# Nanobody design against an Enterococcus amidase

The target is N-acetylmuramoyl-L-alanine amidase from Enterococcus thailandicus.

Target sequence: MVKIINNSVCRGVAGKRVGNVKGVVIHNTWTNTTAEQEMNRLACMSAKQLEAGFAHYYADENTIVRTEDTFNRAWHVANTDGNNSYIGYEVRGNRETPKAVFLQAEQNIFWQAAQDLRFYGLPVNR

Starting nanobody, numbered sequentially rather than by an antibody scheme: QVQLQESGGGLVQAGGSLRLSCAASGSISSIDAVGWYRQAPGKQREFVAISYDGRTNYAGSVKGRFTISRDNAKNTVYLQMNSLEPEDTAVYYCNVYRNDNDYWGQGTQVTVSA

Every structure and binding outcome here comes from prediction, not measurement.

## 1. N57H + Y97I

The predicted effect of N57H + Y97I on binding, judged against the starting design, is a reduction. Originally, binder N57 in CDR2 hydrogen-bonds to the backbone of target F119 and rests against F119 and Y120, while binder Y97 in CDR3 lies against target Q115 and R118. The variant has no reliable pose, and neither replacement can be blamed alone.

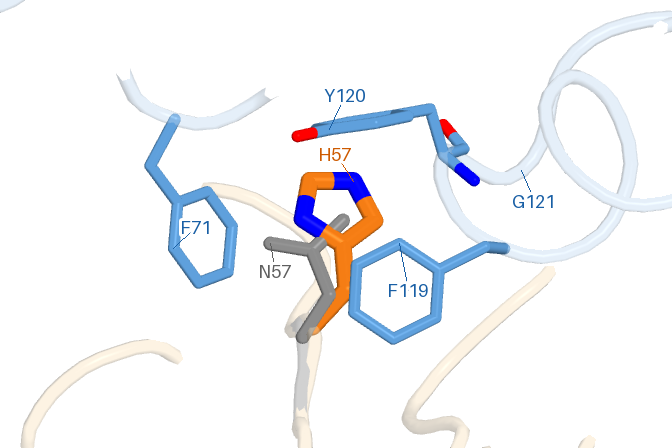
N57H overlaid on the earlier pose near target F119 and Y120, with the old side chain gray, the new one orange and target residues blue. The close-ups each come from a single predicted structure, whose polar contacts are dashed; some don't hold up in repeat predictions, and the text doesn't count them.

## 2. Y97W

If Y97W is engineered into this binder, the target is expected to find it a looser partner. Tryptophan brings a larger ring to the position facing target Q115 and R118, but the modelled complex is too uncertain to explain the loss.

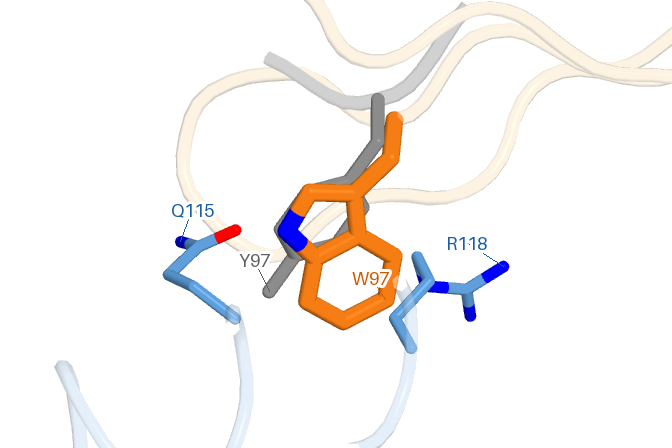
Y97W beside target Q115 and R118.

## 3. N57F

Variant N57F, modelled against the target, shows a loss in affinity. A phenylalanine side chain cannot reproduce asparagine's hydrogen bond to the target's F119 backbone. That may contribute, though there is no dependable pose to confirm it.

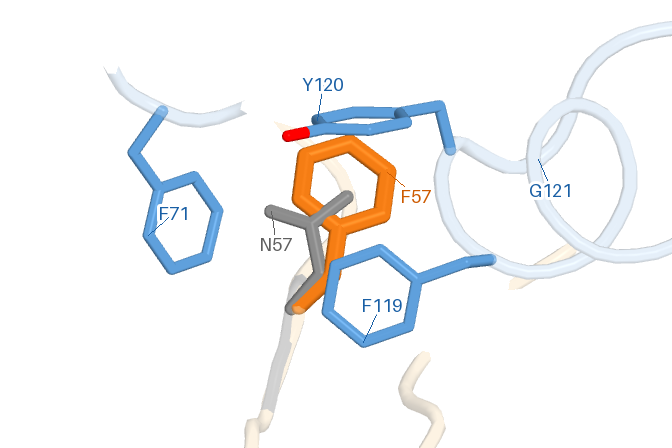
N57F overlaid on the earlier pose near target F71, F119 and Y120.

## 4. T56A

The computed effect of T56A on binding is a reduction. Binder T56, in CDR2, only grazes target F71 and F119, and the alanine variant cannot be placed with confidence. The contacts do not explain this result.

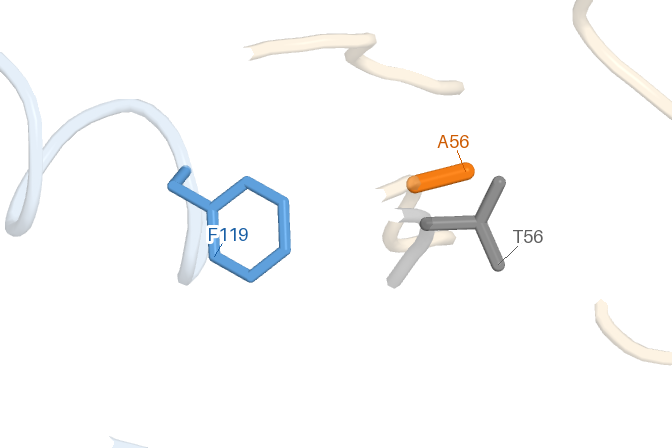
T56A beside target F119.

## 5. R55Y + Y97W

With R55Y + Y97W built in, the binder is predicted to be a looser partner. Binder R55, in CDR2, forms a salt bridge with target D69, hydrogen-bonds to T70 and leans on F119, although it sits near the like-charged R66. Tyrosine cannot keep that salt bridge. The new pose is uncertain, however, and Y97W already loses on its own, so the cost of R55Y is unknown.

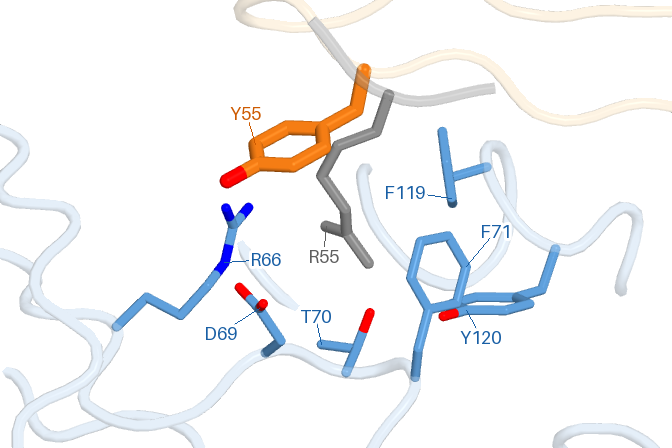
R55Y among target R66, D69, T70 and F119.

## 6. R55M + D102N

Variant R55M + D102N comes out with a loss in predicted affinity. It removes the binder's charges from the salt bridges linking R55 to target D69 and CDR3 residue D102 to target R118. Either removal could matter, and no trustworthy pose emerges. The starting design is still the running best.

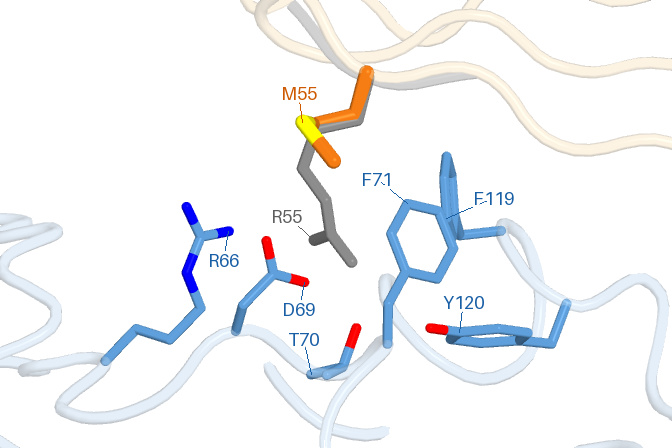
R55M overlaid on the earlier pose near target R66, D69 and T70.

## 7. Y52H

The predicted effect of Y52H on binding, judged against the running best, is an improvement. Tyrosine at this CDR2 position lies against target Q115, whereas histidine meets F119, a turn further along the same helix. The smaller ring may settle more easily beside the phenylalanine in this setting. Y52H is carried forward.

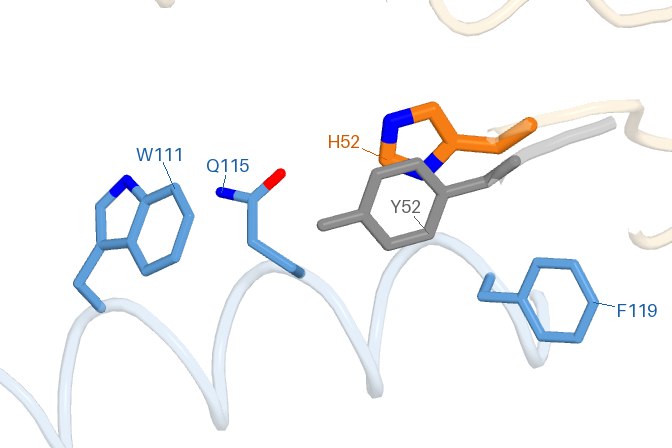
Y52H beside target W111, Q115 and F119.

## 8. I50R + R55N + T56K + D102T

If I50R + R55N + T56K + D102T is introduced, the target is expected to find a far looser partner. Binder I50, in CDR2, sits against target R118 and F119, so arginine there could bring like charges together. The salt bridges from binder R55 and D102 are also given up, and lysine replaces the peripheral T56. With no reliable pose, these effects cannot be separated.

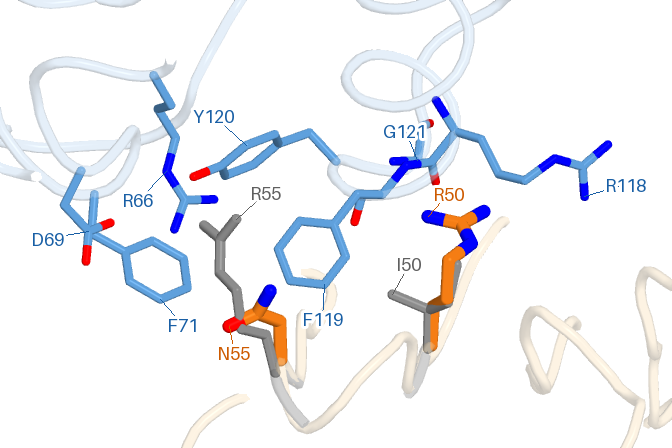
R55N and I50R overlaid on the earlier pose near target D69, R118 and F119.

## 9. I50T

Variant I50T shows a large loss in computed affinity. Threonine is smaller and more polar than isoleucine, and with the present neighbors it may leave target R118 and F119 poorly covered. The variant's placement is too uncertain to check this.

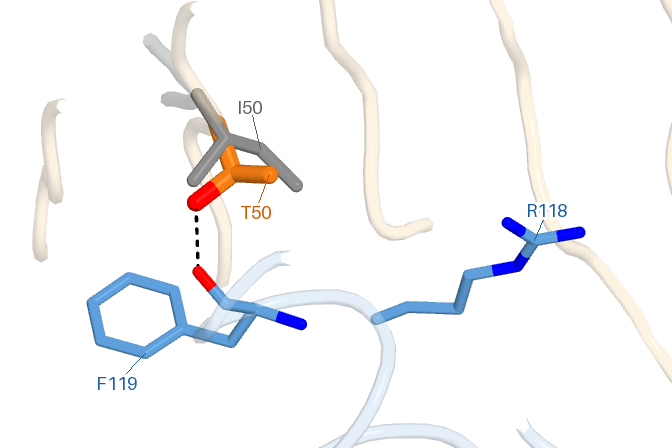
I50T beside target R118 and F119.

## 10. A33V

The modelled effect of A33V on binding is an improvement. Alanine at this CDR1 position makes no steady contact, but valine reaches target Q115 and R118, probably filling spare room against the helix.

Elsewhere, binder H52 now touches and hydrogen-bonds to target Q115, and binder N99 bonds to target W111. Binder I50 loses touch with target R118, as does binder N57 with target Y120. A33V joins Y52H in the running best.

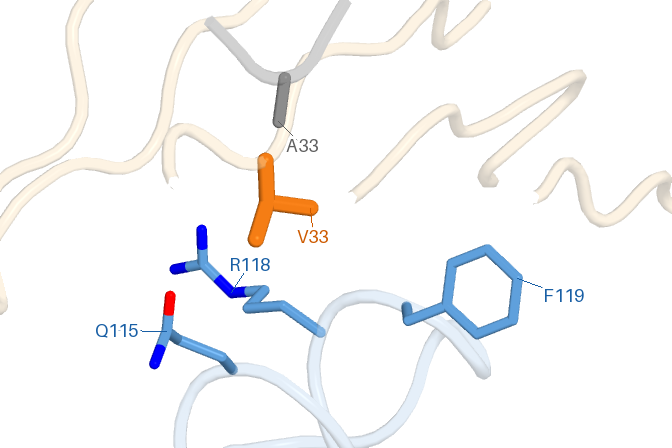
A33V beside target Q115, R118 and F119.

## 11. V33Q

Engineering in V33Q gives the target a looser partner, by prediction. Glutamine stays against target Q115 and hydrogen-bonds to its backbone, but gives up valine's contact with R118. Binder H52 also stops resting on Q115, and binder N99 loses its bond to target W111. A compact nonpolar side chain seems more useful here than the added hydrogen bond, and V33 stays.

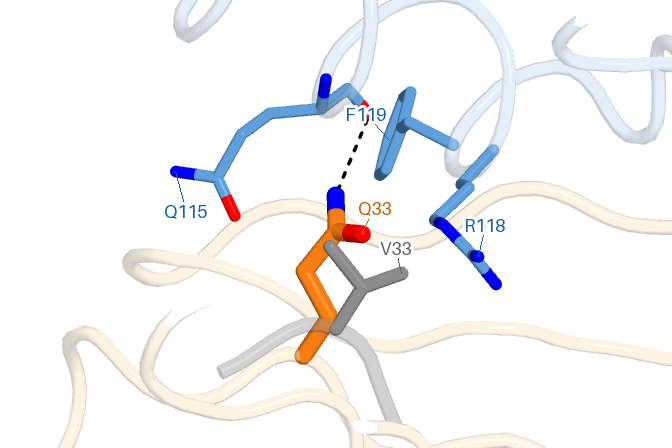
V33Q beside target Q115, R118 and F119.

## 12. H52Y + Y97W

Variant H52Y + Y97W, modelled against the target, shows a large gain in affinity. The restored Y52 keeps histidine's contacts with target Q115 and F119, while its hydrogen bond moves from Q115 to Q112. Binder Y97 lies along target A114, Q115 and R118 at this stage; tryptophan keeps A114 and R118, reaches V124 and hydrogen-bonds to Q115. New hydrogen bonds also link the binder's I31 backbone to target Q115, and binder Y37 and N95 to target R118.

Both replacements are kept, and this comparison cannot divide the credit. Yet the sequence differs from variant 2 only by A33V, which suggests that valine helps the larger ring find a productive fit.

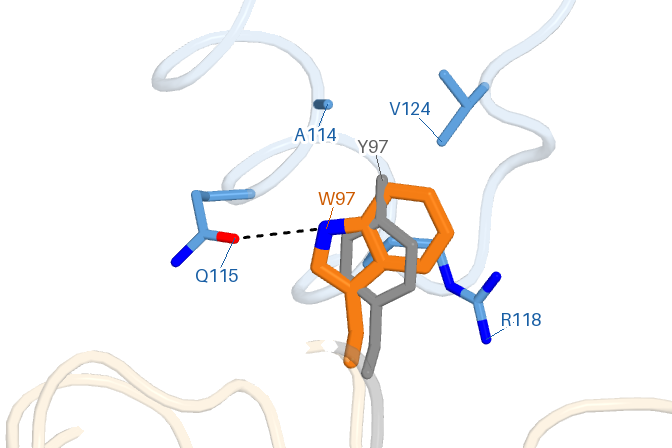
Y97W among target A114, Q115, R118 and V124.

## 13. N57V

The effect of N57V on predicted binding is a large reduction. Valine's side chain cannot supply asparagine's hydrogen bond to the target's F119 backbone, and perhaps nothing in this design makes up for it. The variant yields no dependable pose.

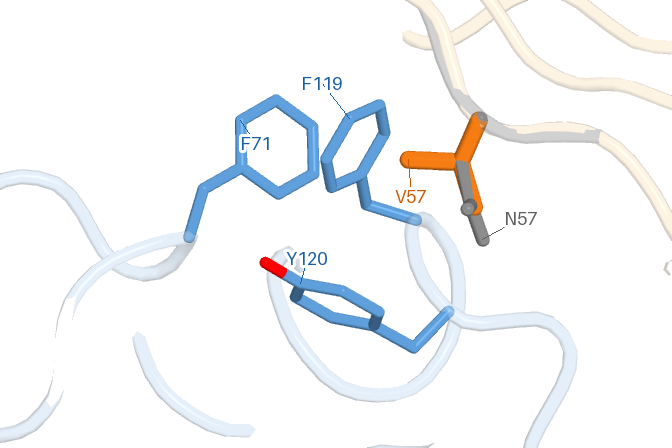
N57V overlaid on the earlier pose near target F71, F119 and Y120.

## 14. I31L + I50T + N57V + N99D

If I31L + I50T + N57V + N99D is engineered in, the target is expected to find a tighter partner. Binder T50 keeps isoleucine's contact with target F119 and takes over the backbone hydrogen bond previously made by binder N57. Meanwhile, V57 nestles against the target's aromatic F71, F119 and Y120. In CDR3, D99 turns a glancing contact with target W111 into a hydrogen bond. In CDR1, L31 retains its backbone bond to target Q115, and V33 gains contact with target F119.

I50T and N57V each lose heavily when tried alone, so they plausibly compensate for each other by trading polar and nonpolar roles. No variant isolates that pair, and all four replacements are carried forward.

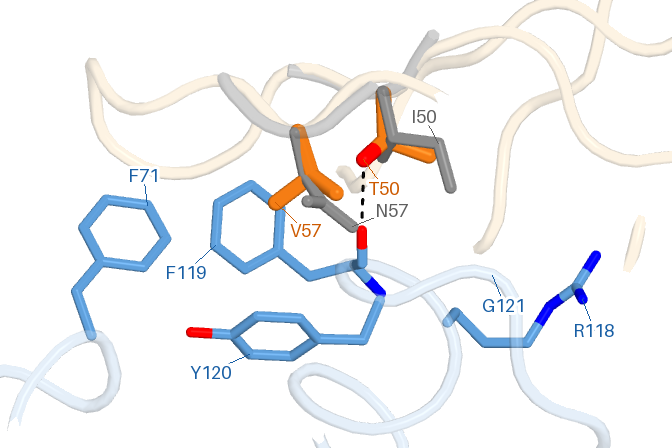
N57V and I50T beside target F71, F119 and Y120.

## 15. T50P + Y52Q + D53N + W97L

Variant T50P + Y52Q + D53N + W97L gives a large loss in predicted affinity. Proline lacks the hydroxyl that bonds to target F119, and binder positions 52 and 97 lose the rings that lie along the target helix. Binder D53, in CDR2, hydrogen-bonds to target N6 and pairs with R66 through a charge that asparagine lacks. The pose is unresolved, and so is each replacement's share of the loss.

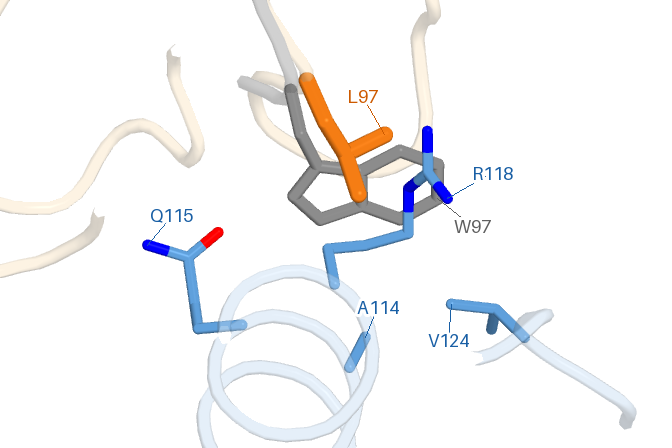
W97L overlaid on the earlier pose near target A114, Q115, R118 and V124.

## 16. L31V

The computed effect of L31V on binding is roughly neutral. Both residues hydrogen-bond to target Q115 through their own backbone, which probably explains why the side chain matters little. The running best keeps L31.

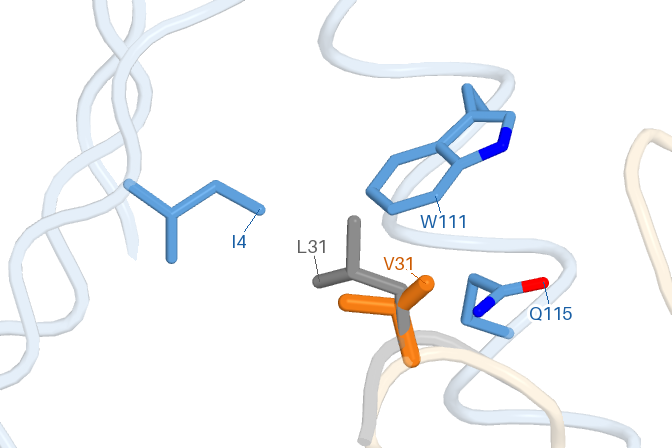
L31V near target I4, W111 and Q115.

## 17. W97L

With W97L in place, the target is predicted to find the binder a looser partner. Leucine still meets target R118, but loses tryptophan's contacts with A114, Q115 and V124, including the hydrogen bond to Q115. Binder Y37 also loses its bond to target R118. The broad indole ring and its NH appear to do work that leucine cannot, and W97 stays.

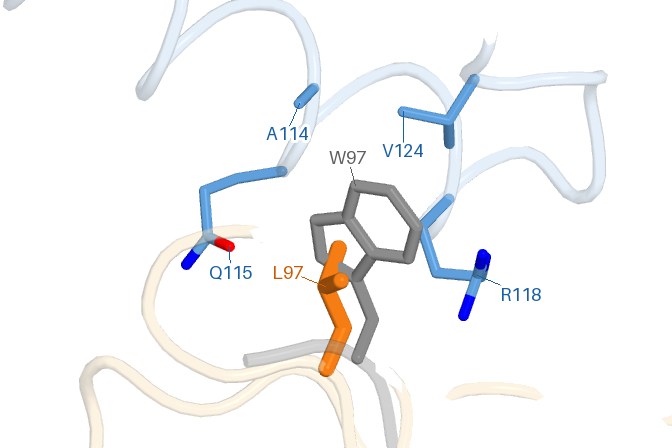
W97L among target A114, Q115, R118 and V124.

## 18. T50M

Variant T50M, modelled against the target, shows a large loss in affinity. Methionine is longer and has no hydroxyl for the target's F119 backbone. With valine at binder position 57, neither side chain can now supply that bond, a likely explanation even though the variant cannot be reliably placed.

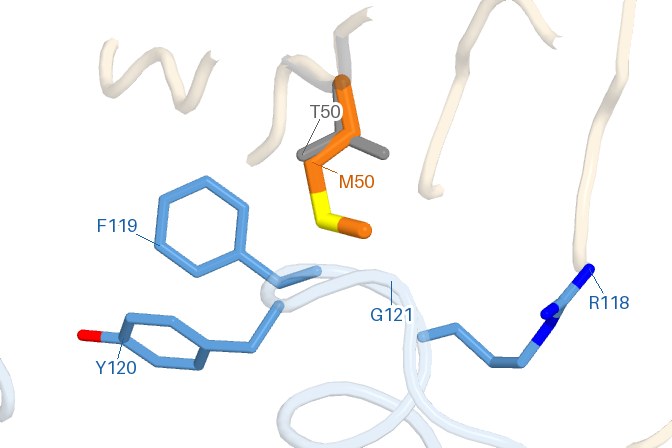
T50M overlaid on the earlier pose near target R118, F119 and Y120.

## 19. T56Y

The predicted effect of T56Y, judged against the running best, is about neutral. Like threonine, tyrosine only brushes target F71 and F119, so its ring appears to add nothing useful. T56 is retained.

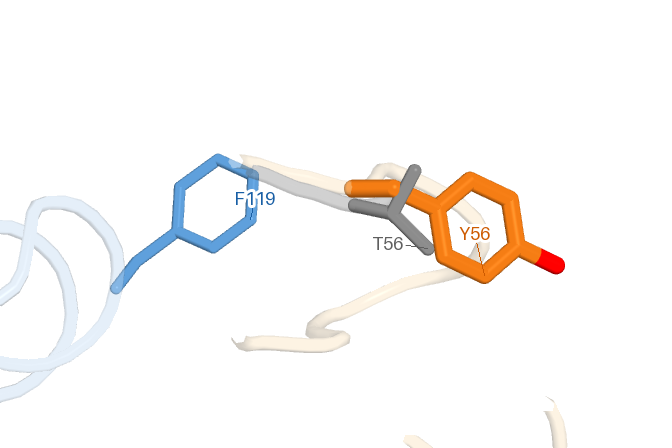
T56Y beside target F119.

## What this target wants from a binder

The overall best is variant 14, predicted to bind far better than the starting design and with a confidently modelled interface. It carries I31L + A33V + I50T + N57V + Y97W + N99D.

Final sequence: QVQLQESGGGLVQAGGSLRLSCAASGSISSLDVVGWYRQAPGKQREFVATSYDGRTVYAGSVKGRFTISRDNAKNTVYLQMNSLEPEDTAVYYCNVWRDDNDYWGQGTQVTVSA

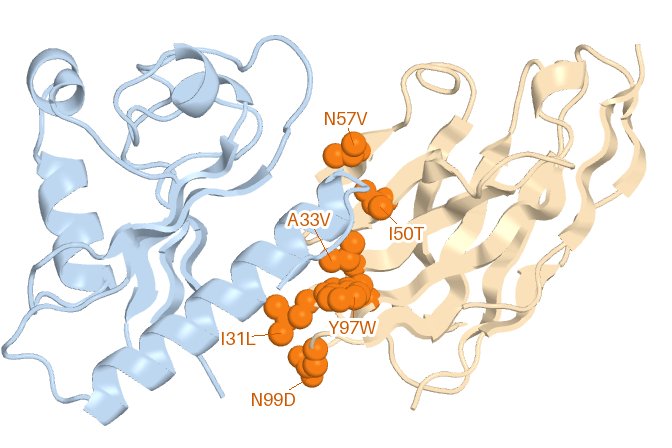
The whole final complex, with the target pale blue, the binder pale orange and side chains that differ from the start as orange spheres.

The predictions favor a binder that covers the target helix from W111 to Y120, especially Q115, R118 and F119. They prefer a compact nonpolar valine at binder position 33 and, with it in place, tryptophan at 97 alongside tyrosine at 52. They also favor a small polar side chain that hydrogen-bonds to the target's F119 backbone, paired with a branched nonpolar neighbor: N57 with I50, or T50 with V57 as in the best design.

Around this core, the favored design keeps salt bridges from binder D53, R55 and D102 to target R66, D69 and R118, respectively. Binder Y37 and N95 hydrogen-bond to target R118, and binder D99 to target W111, though none of these polar residues is tested alone. Binder position 31 accepts leucine or valine, and 56 accepts threonine or tyrosine, although alanine there fares worse in the starting design.

The predictions argue against glutamine at binder position 33, leucine at 97, and any pairing at 50 and 57 that leaves the target's F119 backbone without a partner. They also favor judging neighbors together, since Y97W, I50T and N57V each lower predicted affinity when tried alone, yet all belong to the best design.